# Reshaping a nanobody's interface with a DUF6457 protein

The starting design is a 118-residue nanobody that cannot be placed with confidence on its target, a DUF6457 domain-containing protein from Actinomycetes. All structures and outcomes here come from computational predictions of the interface, not from measurements.

Target sequence: MSQKHEKSDRDIETAHQWLQTAAAELGVDPGLLRPVIKDLLDLTRDVAHGPSRPAAPLTAFLVGLASGGAIPGGTGQEEAVAVIRERIGRVSGLIRENYGTGAAAEK

Starting nanobody: ELQLVESGGGLVQAGGSLTVSCAASGRTDSINNMGWSRQAPGKERELVAVILTGDTIIYADTVKGRFTISRDNAKNTLYLQMNSLKPEDTAMYYCAAKLRFEPFNWYWGQGTQVTVSG

Here is the predicted structure of the unmutated complex.
């Protein structure tokens, strides 16, 4: 119990630290993740429970790909967040239309 | 090949208005995003406004409420109406377009100079 709980806390802390390191390596502002992380996690959960579990990380990748080139001539962080949220919203809408939100979804 | 040609730039006094246009030709049925960026001497190119797939419009904070982007699909022409112009708006204004199947490429026009005096 306590060892499993301790390991889970360390995993959360390690994931956050890892994402900071990965963002720096890729030349992405690490602050960019904070405003969109919940939206992305919610999206991946909805994909996993609707269309399919393997599609979840791939859908997040498609959102990133479609967002990363959407603004011409540079990126303000505020504009980048707006694009990412817009792309997430469109995909979430497709999930609602085809799989419903919660109880409406069919297997 | 997609071609973008800007026009309508010029000299205008602070507080004035100006509309710039961008005529697109070739492959125009494949455009998914289209917008305007600008570059002042010694500065990085920055977003002004973009129309995304689904007609979502995003403006830079520095131009919100003063500039309006619009598109006439029948004429394949993008517009930027600029009102309440400030000297800080002085820049070369570039039209840009992205084709839906080329996710890593933006196509750019040659630019049109807007100079705001006063």
């Amino acid at each position: 119990m306590s060892q499993k709980h301790e390991k889970s806390d360390r995993d959360i802390e390690t994931a956050h630290q890892w994402l900071q390191t990965a963002a720096a390596e890729l030349g992405v502002d690490p602050g960019l993740l904070r405003p969109v992380i919940k939206d992305l996690l919610d999206l991946t959960r909805d994909v996993a429970h609707g269309p399919s579990r393997p599609a979840a990380p791939l859908t997040a990748f498609l959102v990133g790909l479609a967002s990363g080139g959407a603004i011409p001539g540079g990126t303000g962080q505020e504009e980048a967040v707006a694009v990412i949220r817009e792309r997430i919203g469109r995909v979430s809408g497709l999930i609602r239309e085809n799989y419903g939100t919660g109880a409406a979804a069919e297997k | 090949e997609l071609q973008l040609v800007e026009s309508g730039g010029g000299l205008v006094q602070a507080g004035g208005s100006l509309t710039v246009s961008c005529a697109a030709s070739g492959r125009t049925d494949s455009i998914n995003n289209m917008g305007w960026s600008r570059q002042a001497p010694g500065k990085e190119r920055e977003l002004v406004a973009v129309i995304l797939t689904g007609d979502t419009i995003i403006y830079a904070d520095t131009v919100k409420g003063r500039f309006t982007i619009s598109r006439d699909n029948a004429k394949n022409t993008l517009y930027l109406q600029m009102n309440s112009l400030k000297p800080e708006d002085t820049a070369m204004y570039y039209c840009a377009a992205k084709l839906r199947f080329e996710p890593f490429n933006w196509y750019w026009g040659q630019g049109t100079q807007v100079t705001v005096s006063g």

Residues are numbered sequentially along each chain, not by an antibody scheme.

## The CDR2 and CDR3 loops

Before Thr56Asn goes on an order sheet, is it predicted to hurt binding? Yes, modelled binding suffers. The mutation trades a hydroxyl in CDR2 for a longer amide, but neither design has a reliable pose, so contacts cannot explain the loss. The starting design stays.

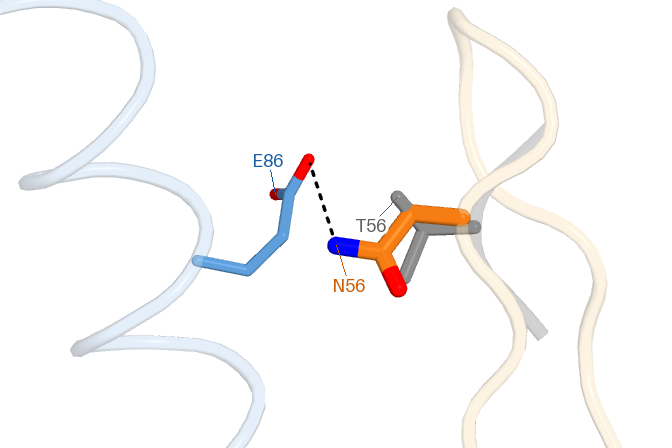
Thr56Asn near target Glu86, with the old side chain in gray, the new one in orange and the target in blue. Throughout, dashed lines are the polar contacts of just the one model drawn; the text follows the consensus of the predictions, so the two can differ.

Would you expect Pro103Leu to help the binder engage the target? Yes, it is predicted to help, and this variant becomes the best design so far. The nanobody now takes a defined position, with Leu103 of CDR3 against the target's helical Leu65. The gain may come from this hydrophobic contact, from freeing the loop of proline's backbone constraint, or both.

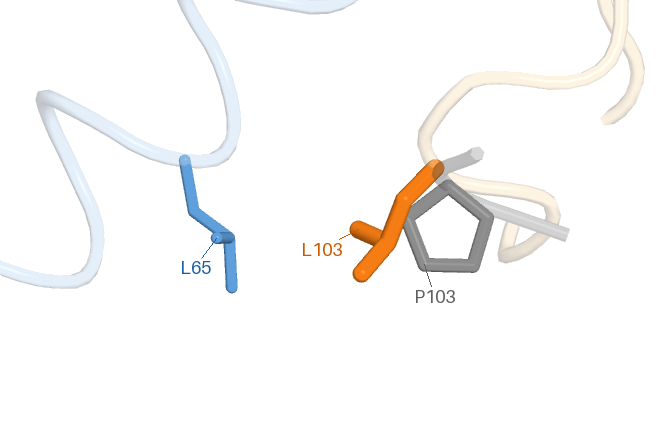
Pro103Leu beside target Leu65.

## CDR1 and CDR2

Does the Asn33Leu/Tyr59Asn variant lose affinity? Yes, predicted affinity falls sharply. Asn33 in CDR1 hydrogen-bonds to the backbone of target Ala70, while Tyr59 in CDR2 only grazes target Glu79. The variant has no dependable pose. Leucine's side chain cannot make that hydrogen bond, a plausible cost, though removing the tyrosine ring may also matter.

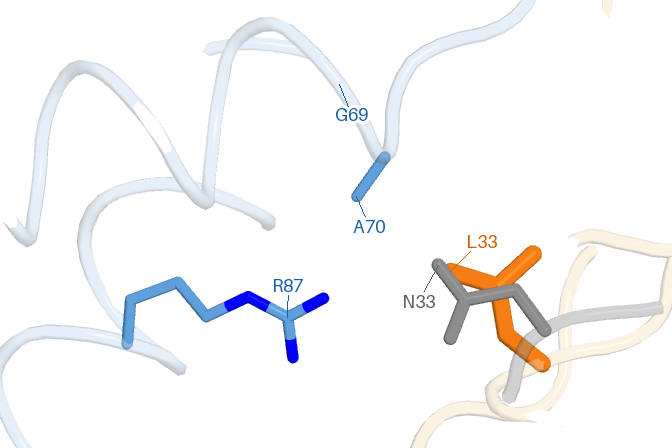
Asn33Leu with target Gly69, Ala70 and Arg87.

Hypothetically, would Asn33Tyr/Thr53Tyr make binding worse or better? Worse, by prediction. Asn33 again gives up its bond to target Ala70, and CDR2 loses Thr53, which lightly touches target Glu86, Arg87 and Arg90. The binder's placement becomes uncertain, perhaps because aromatic rings need more room than these small polar residues occupy.

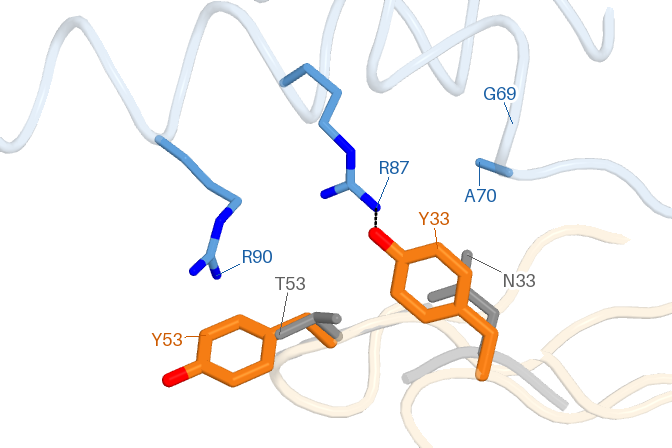
Asn33Tyr/Thr53Tyr with target Gly69, Ala70, Arg87 and Arg90.

## Around the target's Leu65 to Pro72 stretch

Assuming Lys98Thr/Trp106Asn were built, would it beat the best design so far? Probably not; it is predicted to fall short. In CDR3, Lys98 rests on target Gly69, while Trp106 hydrogen-bonds to that glycine's backbone and covers target Ala70, Ile71 and Pro72. Both replacements are shorter and probably leave this helix end and loop poorly covered. No clear pose remains.

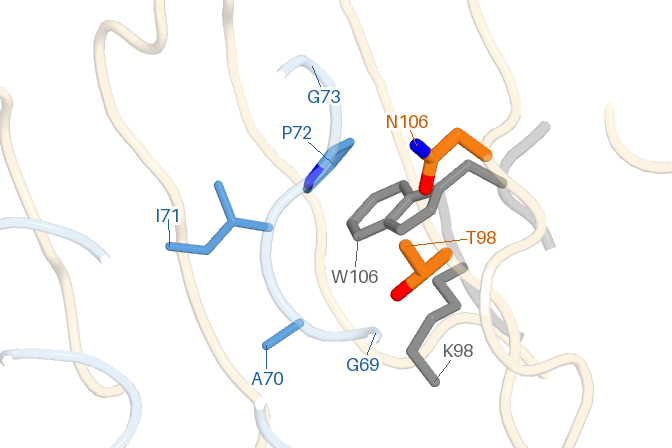
Lys98Thr/Trp106Asn with target Gly69 through Gly73.

Before ordering Ala96Asp/Phe104Trp, should we expect it to hurt binding? Yes, predicted binding suffers badly. In CDR3, Ala96 sits against target Pro72, and Phe104 lies over target Leu65, Gly68 and Gly69. The variant cannot be reliably placed. A carboxylate may be costly to bury beside proline, and the larger tryptophan may not fit where phenylalanine does.

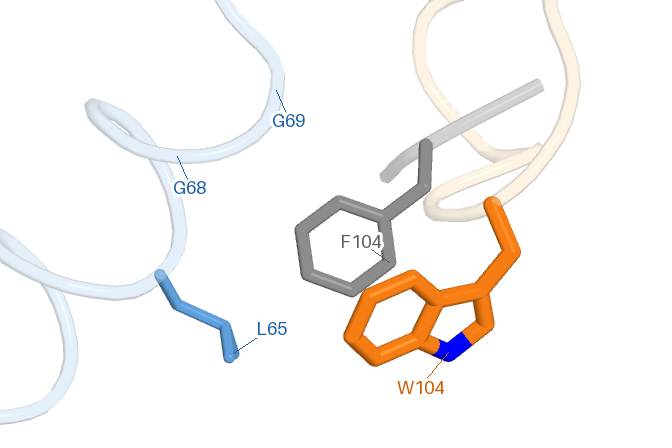
Phe104Trp laid onto the earlier design's pose, with target Leu65, Gly68 and Gly69.

Would you expect Leu52Trp to help engagement? No, it is predicted to hinder it greatly. Leu52 in CDR2 contacts target Ala70, and with tryptophan there the defined pose disappears. This mutation stands alone, so the loss belongs to it. Since both side chains are hydrophobic, size or shape is the likely problem.

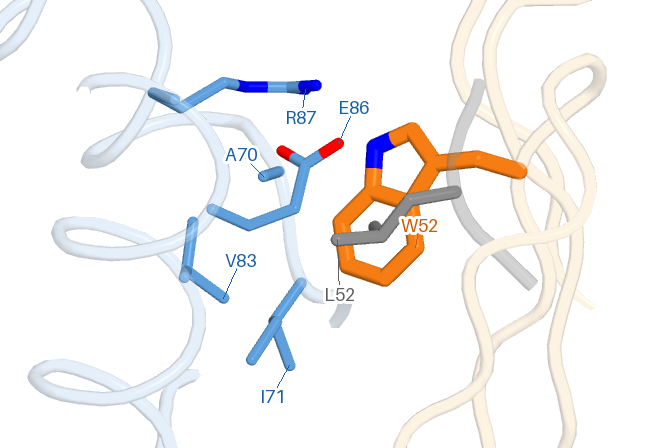
Leu52Trp laid onto the earlier design's pose, with target Ala70, Ile71, Val83, Glu86 and Arg87.

Does the Leu103Tyr/Trp106Val variant lose affinity? Yes, computed affinity drops. Leu103's contact with target Leu65 and Trp106's hold on target Gly69 through Pro72 give way to an uncertain pose. Valine has neither tryptophan's broad face nor its ring NH, which could explain the loss, but the bulkier tyrosine may contribute.

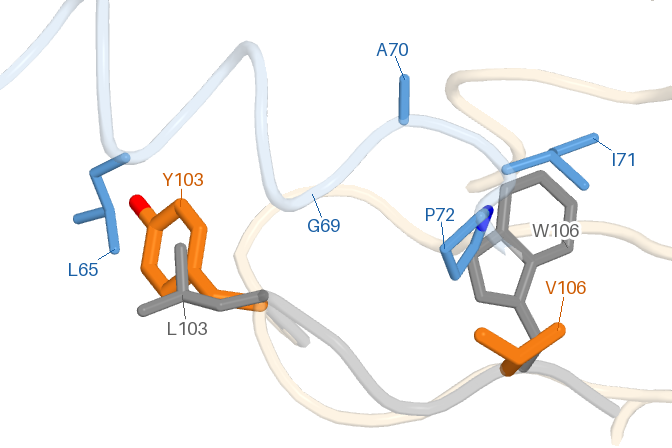
Leu103Tyr/Trp106Val with target Leu65 and Gly69 through Pro72.

## The target's two helices

Would Thr56Tyr/Leu103Asn make this a worse binder or a better one? Worse, according to the prediction. Thr56 leans on target Glu86 in one helix, and Leu103 on target Leu65 in the other; the variant has no trustworthy placement. Tyrosine may crowd the first site, while polar asparagine is a poor partner for leucine at the second.

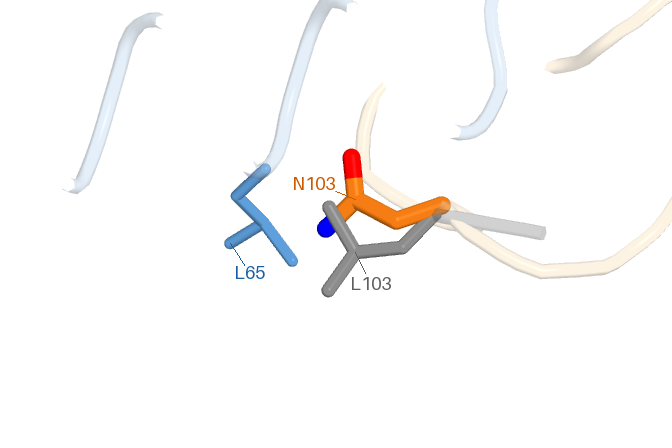
Leu103Asn beside target Leu65.

If Thr53Trp/Trp106Phe were built, would it outdo the best design so far? Probably not; its modelled binding is weaker. A large ring replaces Thr53 at the edge of target Glu86, Arg87 and Arg90. Phenylalanine keeps position 106 aromatic but cannot hydrogen-bond to target Gly69 through its side chain. Either change could account for the unresolved pose.

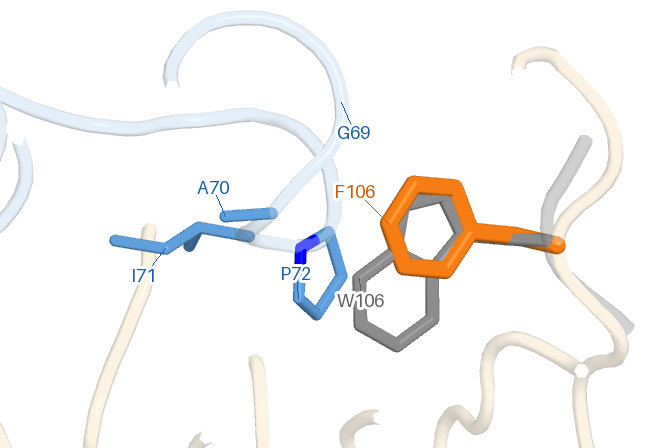
Trp106Phe with target Gly69, Ala70, Ile71 and Pro72.

Before Thr53Asp/Thr56Ser goes on an order sheet, does it look harmful to binding? No, it is actually predicted to help, and both mutations join Pro103Leu in the best design so far. Where Thr53 made only glancing contact, Asp53 forms salt bridges with target Arg87 and Arg90, plus a backbone hydrogen bond to the latter. Ser56 keeps the contact with target Glu86 and adds a hydrogen bond to it. These CDR2 interactions seem to outweigh a lost contact between framework Trp108 and target Gly73, though neither mutation can be credited alone.

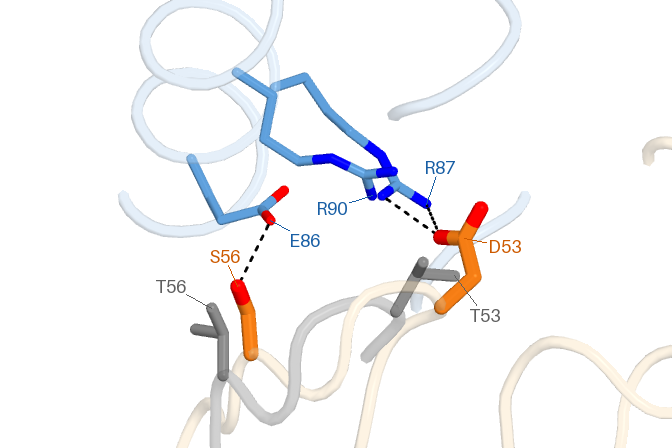
Thr53Asp/Thr56Ser with target Glu86, Arg87 and Arg90.

Would you expect Leu103Thr/Trp106Leu to improve engagement? No, predicted engagement is far poorer. Leu103 now only brushes target Leu65 and Gly69, whereas Trp106 bonds to the target's Gly69 backbone and spans Gly69 through Pro72. The variant lacks a settled pose. Losing tryptophan looks the likelier cause, although the pair does not isolate it.

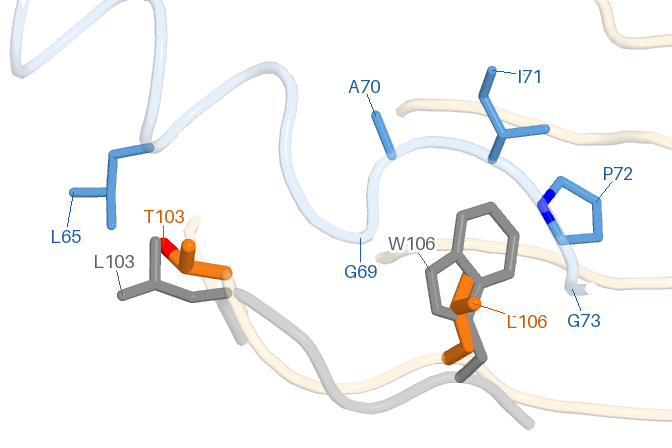
Leu103Thr/Trp106Leu with target Leu65 and Gly69 through Gly73.

## Where the target's helix meets its loop

Does the Asn33His/Val50Leu variant lose affinity? No, it gains a great deal of predicted affinity, and both mutations are carried forward. His33 packs against target Ala70 in place of asparagine's hydrogen bond, and Leu50 in CDR2 meets target Pro72, as valine did. Elsewhere, the binder's Leu52 leaves target Ala70 and gains target Val83, while framework Leu47 loses contact with target Ile71 and Pro72.

The larger side chains may seat the binder more snugly, but the contacts do not readily explain so large a gain. They do show that Asn33's hydrogen bond is dispensable in this setting.

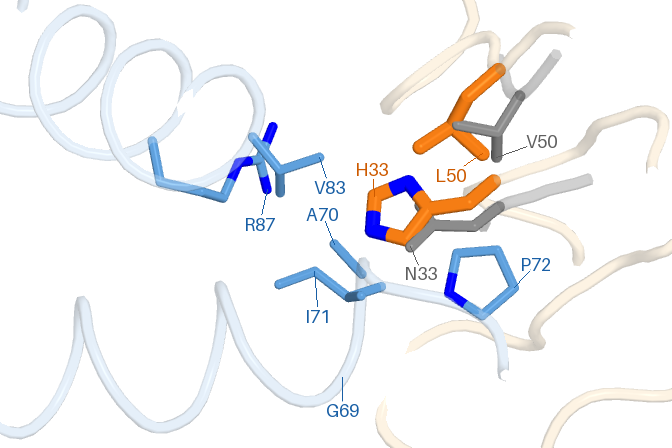
Asn33His/Val50Leu with target Gly69 through Pro72, Val83 and Arg87.

Hypothetically, would Phe104Glu/Trp106Met make binding worse or better? Far worse, as modelled. Phe104 lies on target Gly68 and Gly69, and Trp106 retains its backbone bond and packing along target Gly69 through Pro72. With both replaced, no convincing pose emerges. Glycines expose backbone that flat rings can cover, and charged glutamate and flexible methionine probably suit that surface poorly.

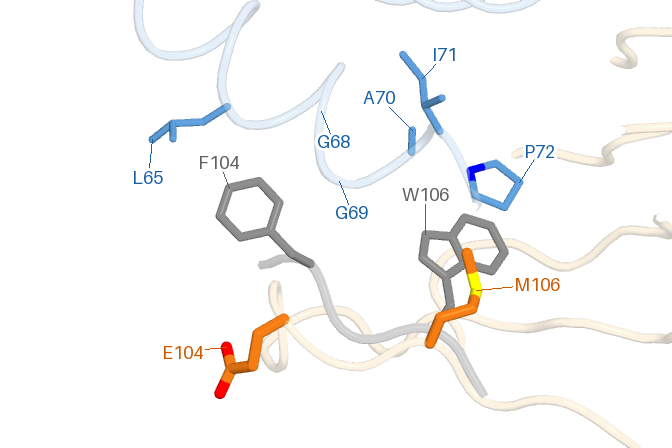
Phe104Glu/Trp106Met laid onto the earlier design's pose, with target Leu65 and Gly68 through Pro72.

## The charged helix and the CDR3 edge

Assuming Asp53Tyr/Ile58Tyr were built, would it beat the best design so far? Probably not; it is predicted to fall far short. Asp53 pairs with target Arg87 and Arg90, while Ile58 in CDR2 nestles against target Glu79, Ala82 and Val83. Tyrosine removes the charge at one site and may overfill the other, and the binder's position is no longer clear.

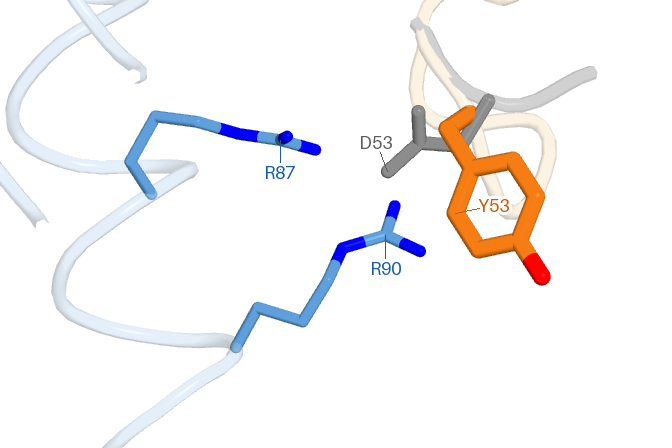
Asp53Tyr laid onto the earlier design's pose, with target Arg87 and Arg90.

Before ordering Asp53Ser/Ser56Thr, should we expect binding to suffer? Yes, predicted binding weakens. The binder stays docked, but Ser53 offers a hydrogen bond to target Arg87 and a backbone hydrogen bond to target Arg90 in place of salt bridges. Thr56 keeps serine's bond and packing with target Glu86 but lacks its bond to target Arg90. This suggests that neutral hydrogen bonds only partly replace charge pairing, though either mutation may contribute.

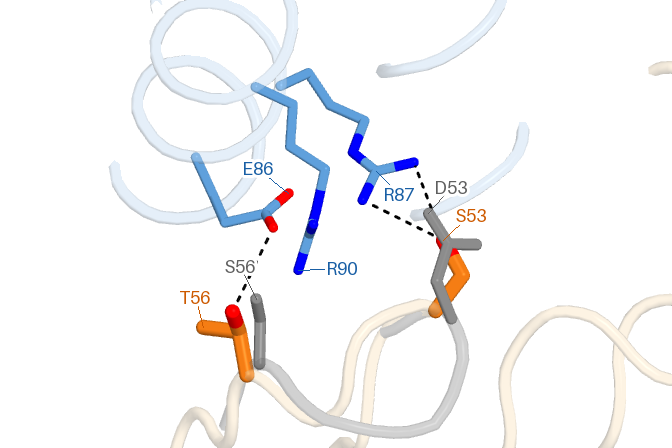
Asp53Ser/Ser56Thr with target Glu86, Arg87 and Arg90.

Would you expect Lys98His/Leu103Thr to help the binder engage? No, it is expected to hinder engagement. His98 hydrogen-bonds to the backbone of target Gly69, where lysine simply packed. Thr103 skims target Leu65 and Gly69, much as leucine skimmed the latter, and framework Asp61 gains a backbone hydrogen bond to target Glu79. However, the binder's Leu52, Asp53 and Trp106 lose their packing against target Val83, Arg90 and Ile71, respectively. The new bonds apparently fail to repay a looser fit.

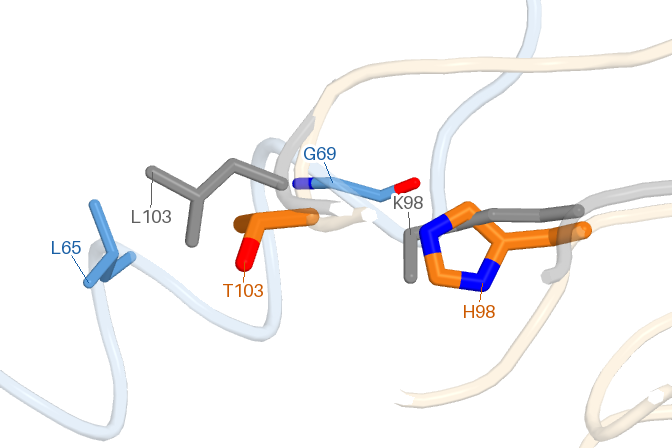
Lys98His/Leu103Thr with target Leu65 and Gly69.

Does the Leu52Arg/Ser56Asp variant lose affinity? Yes, the predicted loss is large. Leu52 sits against target Val83 and Glu86, and Ser56 hydrogen-bonds to target Glu86 and Arg90; the variant has no reliable pose. Arginine may be too long and polar for leucine's place, and aspartate may repel the target's Glu86.

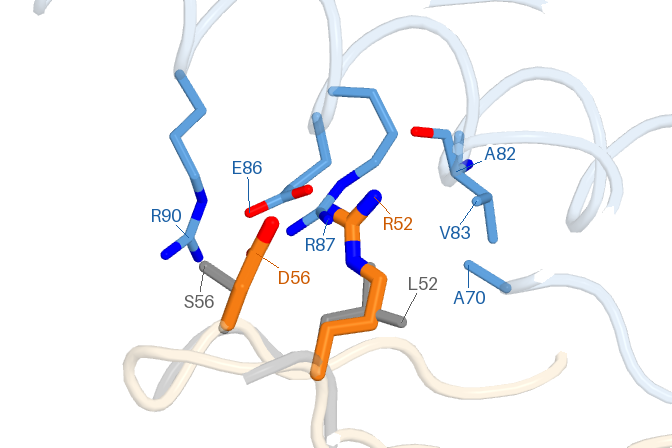
Leu52Arg/Ser56Asp laid onto the earlier design's pose, with target Ala70, Ala82, Val83, Glu86, Arg87 and Arg90.

## The whole interface

The best design overall is Asn33His/Val50Leu/Thr53Asp/Thr56Ser/Pro103Leu. It is predicted to bind far better than the start, and its interface is modelled with moderate confidence.

Final nanobody: ELQLVESGGGLVQAGGSLTVSCAASGRTDSINHMGWSRQAPGKERELVALILDGDSIIYADTVKGRFTISRDNAKNTLYLQMNSLKPEDTAMYYCAAKLRFELFNWYWGQGTQVTVSG

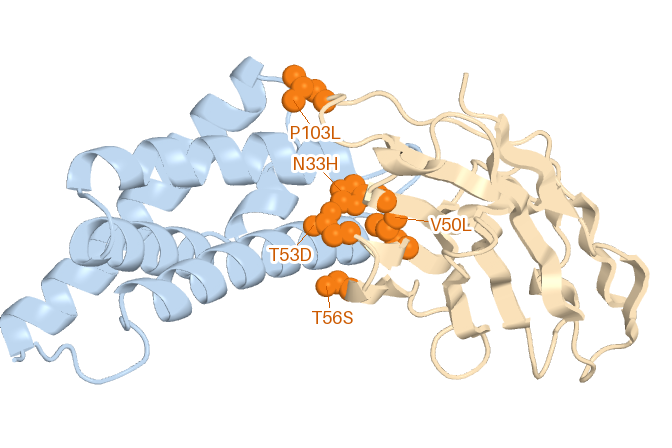
The final complex, with the target in pale blue, the binder in pale orange and side chains that differ from the start as orange spheres.

Over the target's Gly68 to Pro72 stretch, the predictions favor rings and hydrophobic packing, supplied by the binder's His33, Leu50, Phe104, Trp106 and Trp108, with Lys98 alongside. Trp106 combines a broad face with a bond to the target's backbone, and every variant replacing it fares worse, though always with a second mutation. Leucine is favored over proline at binder position 103, even though its final contact is slight. Framework Leu47 extends the interface through a backbone bond to target Gly74 and packing against target Thr75 and Glu79.

Along the target's Glu79 to Arg90 helix, the predictions favor medium-sized aliphatic residues at binder positions 52 and 58, around target Val83. They also favor acidic residues facing the target's arginines, as the binder's Asp53 and unchanged Asp55 do, and a small hydroxyl at binder position 56 linking target Glu86 and Arg90.

The predictions argue against tryptophan at binder position 52. On the less direct evidence of paired mutations, they also discourage large rings at 53, 56 and 58, new charges at 52, 56, 96 and 104, and giving up packing across the interface for extra hydrogen bonds.